# Nanobody design against a phosphotyrosine protein phosphatase I domain-containing protein from Xanthobacteraceae

Target sequence: MTLTRTPAPTEGEAAQALAHIPQRPSILFACRDNSGLSLLAEAMVNHAHRQIRAFSAGIHGSGEVDSVLVDCLDREGIPSDGLSSKPLELFGFSGAPRIDLVVSLVGDAAPRIERMTGVARLPVETWTLEDPSAVSDPRRRRQLYRSLLPRLRDGIAALAAARTEPAAFAA

Starting nanobody, numbered sequentially along the chain: QVQLQESGGGLVQPGGSLRLSCAASGSISSIYAMGWYRQPPGKQREWVATIDRDGGVLYADSVKGRFAISRDNAKNTVYLQMNDLKPEDTAVYYCNAMGKFGRSWGQGTQVTVSS

All structures and binding effects described here are predicted by computer, and none has been measured in the laboratory.

## Positions in CDR1 and CDR2

Round 1 makes the replacement D52E in the nanobody's CDR2. The starting design has no reliable placement on the target, so D52 has no known partners. Predicted affinity decreases. The placement stays uncertain with the longer acid, leaving no contacts to explain the result.

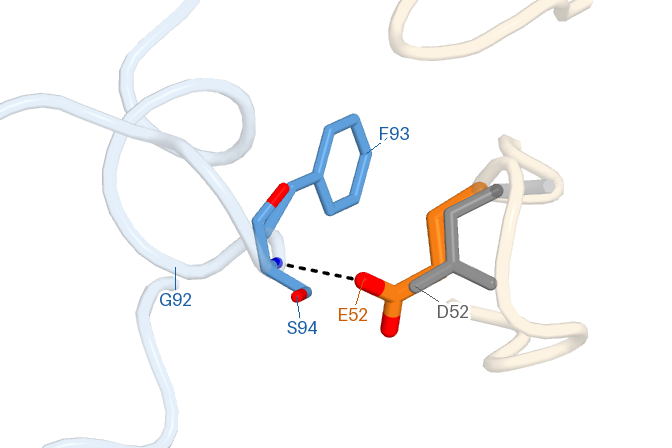
D52E near target G92, F93 and S94, with the old binder laid onto the new pose, the old side chain gray, the new one orange and target residues blue. The close-ups each come from a single predicted structure, whose polar contacts are dashed; the text counts only contacts that most of the models share.

Round 2 returns to the starting design for Y32V, exchanging a CDR1 aromatic ring with no assignable contacts for a small branched side chain. The variant ranks worse. It also lacks a dependable pose, so the cause is unclear.

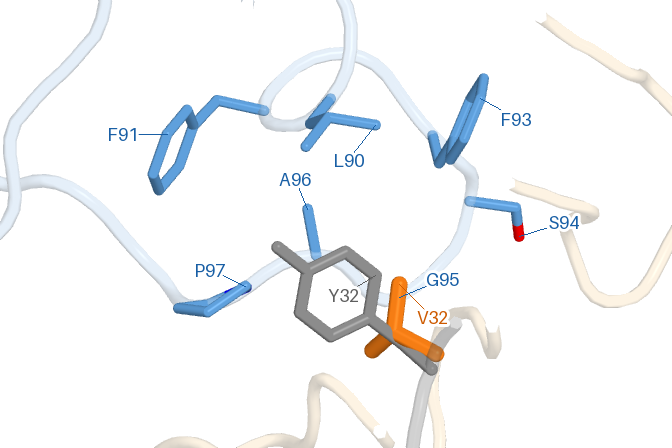
Y32V with target L90, F91 and the stretch from F93 to P97.

Round 3 tries D52V, removing the charge from the CDR2 position whose partners are still unknown. The calculation disfavors it. Again no trustworthy complex emerges, and the starting design remains the best design so far.

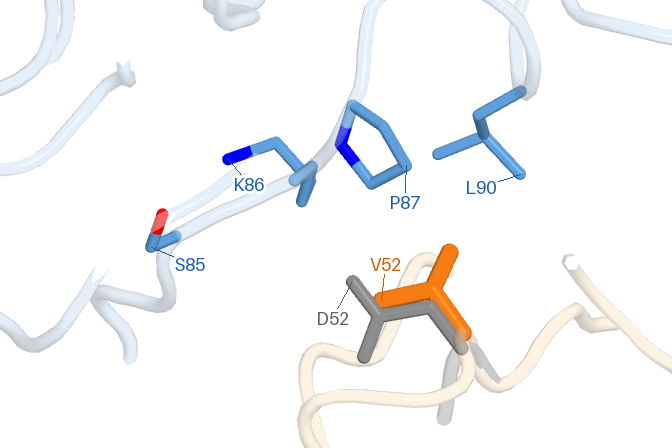
D52V near target S85, K86, P87 and L90, with the old binder laid onto the new pose.

## CDR3 and the neighboring loops

Round 4 reverses a charge in CDR3 with R103E. The arginine, like the rest of the starting design, cannot be placed against the target with confidence. Predicted affinity increases greatly, and this becomes the best design so far. The complex is now well defined, with E103 forming a hydrogen bond to target S84 and a salt bridge to target K86, both in one loop. An acid probably complements the lysine where an arginine would be repelled.

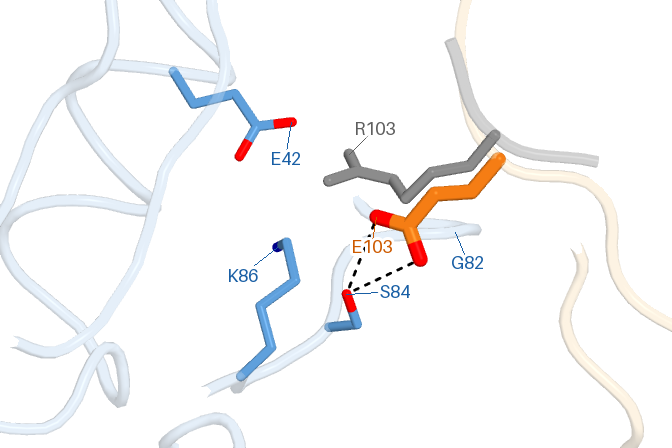
R103E with target E42, G82, S84 and K86.

Round 5 adds D54E/G56K/K100P. In CDR2, D54 hydrogen-bonds to target S94 and G56 just grazes target F93, while K100 in CDR3 brushes target F55 and P97. The combination is predicted to be helpful, and all three replacements are carried forward.

E54 keeps the hydrogen bond, K56 rests against target F93, and the nanobody's A33 now meets that ring too. P100 makes only light contact with target R53, F55 and P97. The hydrocarbon part of the lysine may help cover F93, and proline may stiffen CDR3, but the gain cannot be assigned to any one replacement.

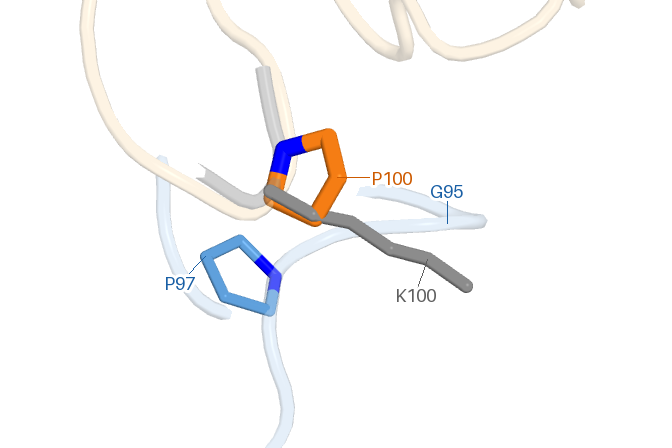
K100P with target G95 and P97.

Round 6 tests D52T/M98Y/E103L. In the best design so far, D52 lies against target F93, M98 of CDR3 lies against target K86 and L90, and E103 bonds to target S84 and K86. Predicted affinity is far lower. The model no longer settles on a reliable pose. Leucine cannot make the glutamate's polar bonds, and tyrosine may fit poorly in the methionine's place, though their effects cannot be separated from each other or from D52T.

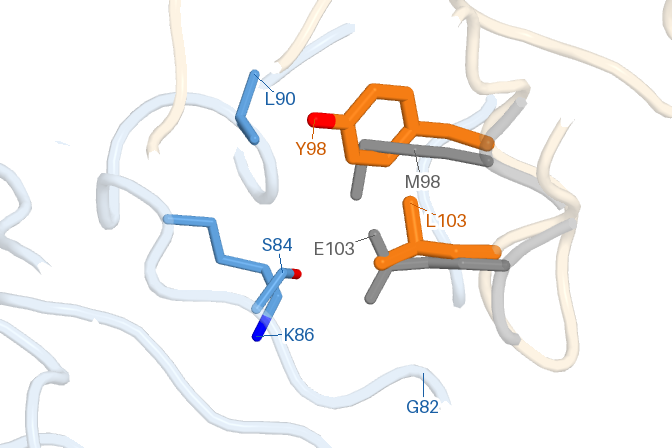
E103L and M98Y with target G82, S84, K86 and L90.

Round 7 enlarges three small residues with A33L/G99N/G102K. A33 in CDR1 contacts target F93, and in CDR3, G99 and G102 skim target P97 and F55, respectively. This design ranks worse.

L33 reaches target F93, G95 and A96, N99 brushes target G95 to P97, and K102 grazes target R53. The nanobody also shifts. Its Q44, W47 and M98 gain contacts with target V70, L90 and P97, respectively, but Y32 leaves target A96 and P97, and Q44 loses its backbone hydrogen bond to target E64. The added bulk may push the nanobody out of a better position.

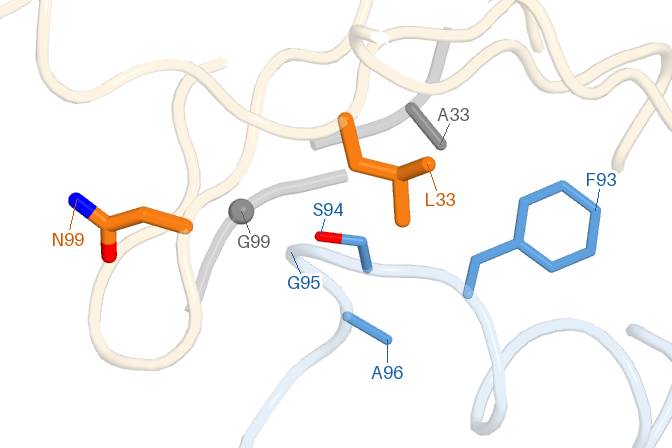
A33L and G99N with target F93, S94, G95 and A96.

## Side chains facing target K86 to P97

Round 8 removes a hydroxyl group with Y32F. The CDR1 tyrosine lies along the target loop formed by F93, G95, A96 and P97. The replacement is predicted to be harmful. F32 keeps target G95, A96 and P97 but loses F93. Both this smaller residue and the earlier valine rank below tyrosine, which suggests that the full length of the side chain is useful.

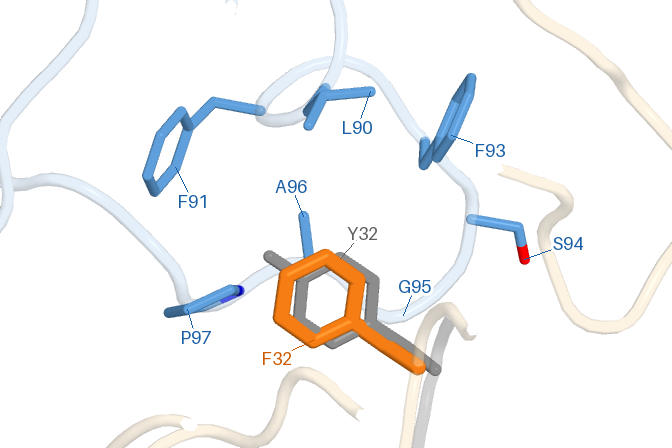
Y32F with target L90, F91 and the stretch from F93 to P97.

Round 9 makes M98F, where the methionine sits against target K86 and the helix residue L90. Predicted affinity decreases sharply. The phenylalanine touches the same residues, but the nanobody's framework W105 loses its contact with target G82, including a hydrogen bond to the backbone. A rigid ring probably cannot adapt to this space as flexible methionine does, and so disturbs its neighbors. That would also fit the result with tyrosine in round 6.

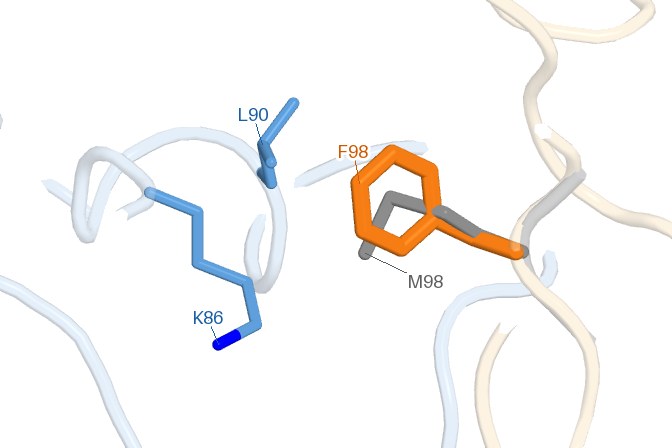
M98F with target K86 and L90.

Round 10 changes CDR2 with T50I/D52H/L58T. All three original residues contact target F93. T50 also meets target L90, and L58 meets target E89 and L90. The calculation strongly disfavors the combination. No dependable pose remains. Larger residues at 50 and 52 could crowd the target's ring, and threonine at 58 offers less nonpolar surface, but the individual causes are unresolved.

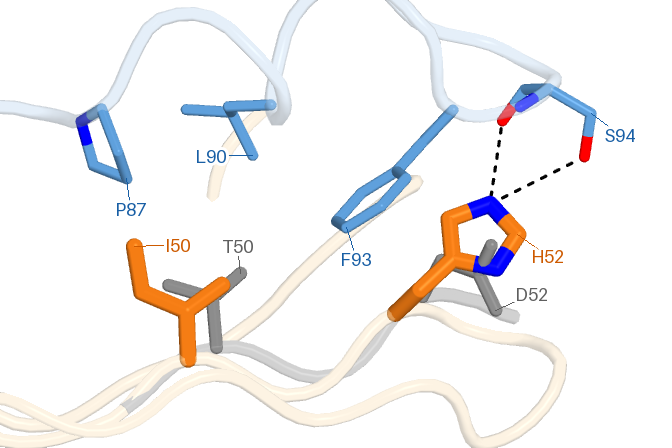
D52H and T50I with target P87, L90, F93 and S94.

## Along the CDR3 loop

Round 11 tests E103T, replacing the glutamate that hydrogen-bonds to target S84 and pairs with target K86. The variant ranks far worse. T103 has no lasting contact with the target, and W105 loses its hydrogen bond to the backbone of target G82. A new hydrogen bond from framework Y37 to the backbone of target S85 does not compensate. Given the results with arginine and leucine, position 103 seems to need negative charge and enough reach, which a short polar group cannot supply.

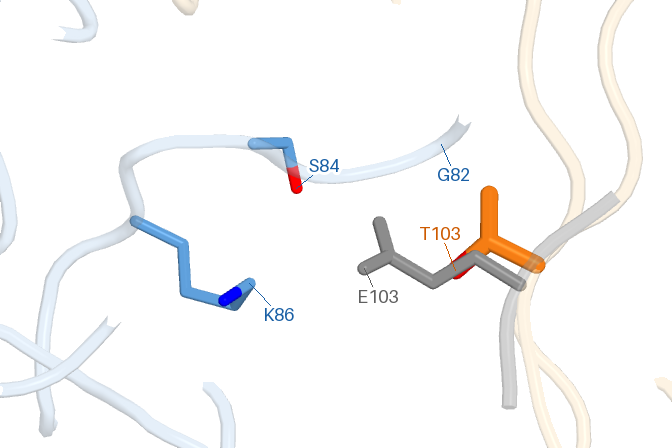
E103T with target G82, S84 and K86.

Round 12 introduces K56I/G99Y/P100I. K56 rests on target F93, G99 skims target P97, and P100 lightly touches target R53, F55 and P97. Predicted affinity is much lower.

I56 still meets target F93, Y99 only grazes target P97, and I100 brushes target F55, G95 and P97. Further along the nanobody, E103 loses its salt bridge to target K86 and W105 separates from target G82. The bulkier residues add little contact, and removing the glycine and proline together may reshape CDR3.

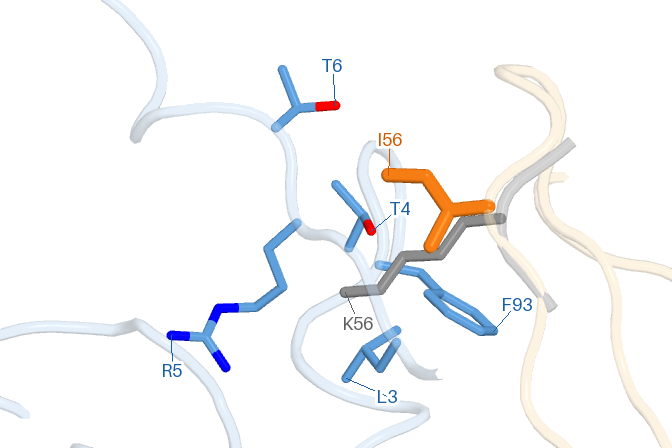
K56I with target L3, T4, R5, T6 and F93.

Round 13 changes the proline alone with P100G. Its contacts with target R53, F55 and P97 are all faint. Predicted affinity decreases. G100 has no steady partner, and once more E103 loses its salt bridge and W105 loses target G82. Since these losses accompany both glycine and isoleucine at 100, proline probably serves mainly to hold CDR3 in a shape that positions other residues.

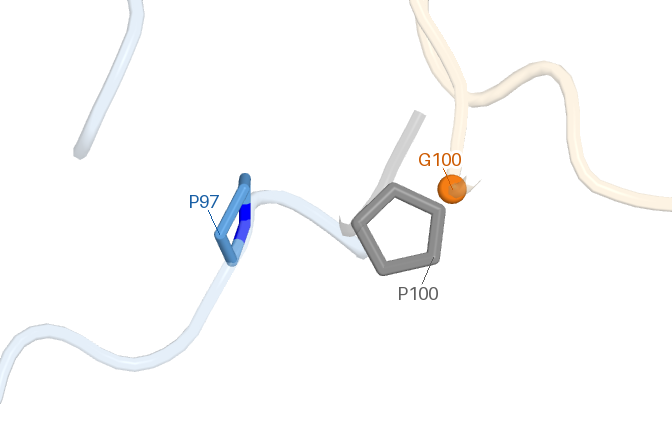
P100G with target P97.

## Contacts with target F93 and R53

Round 14 makes D52S in CDR2, where the aspartate lies against target F93. The calculation favors this replacement, and it joins the best design so far. S52 keeps the contact with F93, and E103 now lies closely against target K86. Meanwhile T50 loses target F93, L58 loses target L90, and E54 loses its hydrogen bond to target S94, so the contacts alone do not explain the gain.

A small, neutral, polar residue may sit more comfortably beside the ring than an acid does. The larger glutamate, valine, threonine and histidine all appear in designs that rank worse, although they were tested before a pose was established or alongside other replacements.

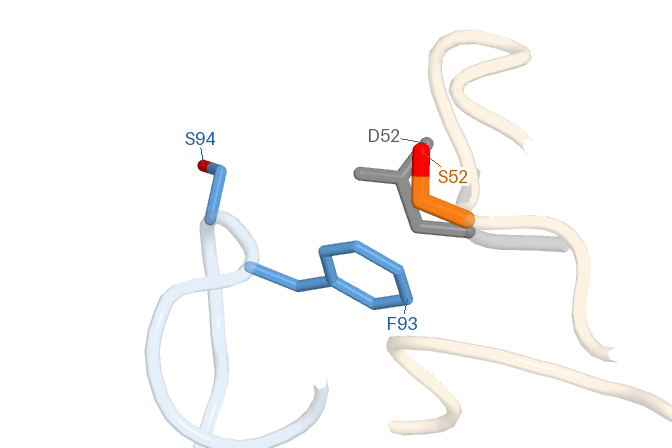
D52S with target F93 and S94.

Round 15 adds a hydroxyl group in CDR3 with F101Y. The phenylalanine rests against R53, in a strand of the target. The replacement is predicted to be harmless but brings no clear gain, so F101 stays. Y101 touches the same arginine, while E103 loses its close packing against target K86. The shared ring probably supplies the useful contact.

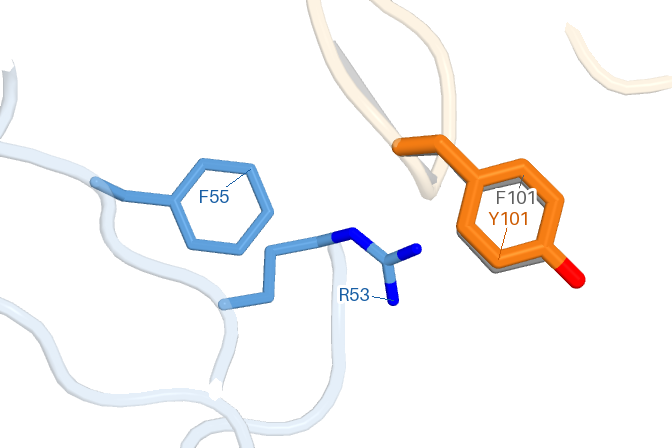
F101Y with target R53 and F55.

## The resulting interface

The best design overall comes from round 14 and carries D52S/D54E/G56K/K100P/R103E. Its predicted affinity is far higher than that of the starting design, and its interface is modelled with confidence.

Final sequence: QVQLQESGGGLVQPGGSLRLSCAASGSISSIYAMGWYRQPPGKQREWVATISREGKVLYADSVKGRFAISRDNAKNTVYLQMNDLKPEDTAVYYCNAMGPFGESWGQGTQVTVSS

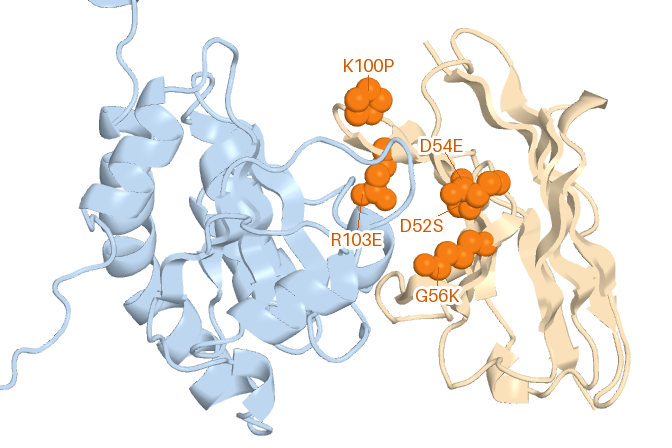
The whole final complex, with the target pale blue, the binder pale orange and side chains that differ from the start as orange spheres.

The predictions most clearly favor glutamate at nanobody position 103, facing target S84 and K86. They also favor flexible methionine at 98 against target K86 and L90, and proline at 100, probably for loop shape. Either phenylalanine or tyrosine at 101 suits target R53.

Around target F93, the calculation prefers tyrosine at 32 and a small serine at 52. A33, K56 and L58 also cover this ring, and T50 meets target L90, though these positions were changed only in combinations. The framework contributes too, with Y37 and W105 against target S84, residues 43 to 47 along target S62 to S67, and W47 also against target P87. Its role was not tested by replacement.

The predictions argue against a basic or uncharged residue at 103, an aromatic ring at 98, glycine at 100 and a smaller side chain at 32. Combinations that add bulk at the small residues of CDR1 and CDR3 are also disfavored, even when they create new contacts.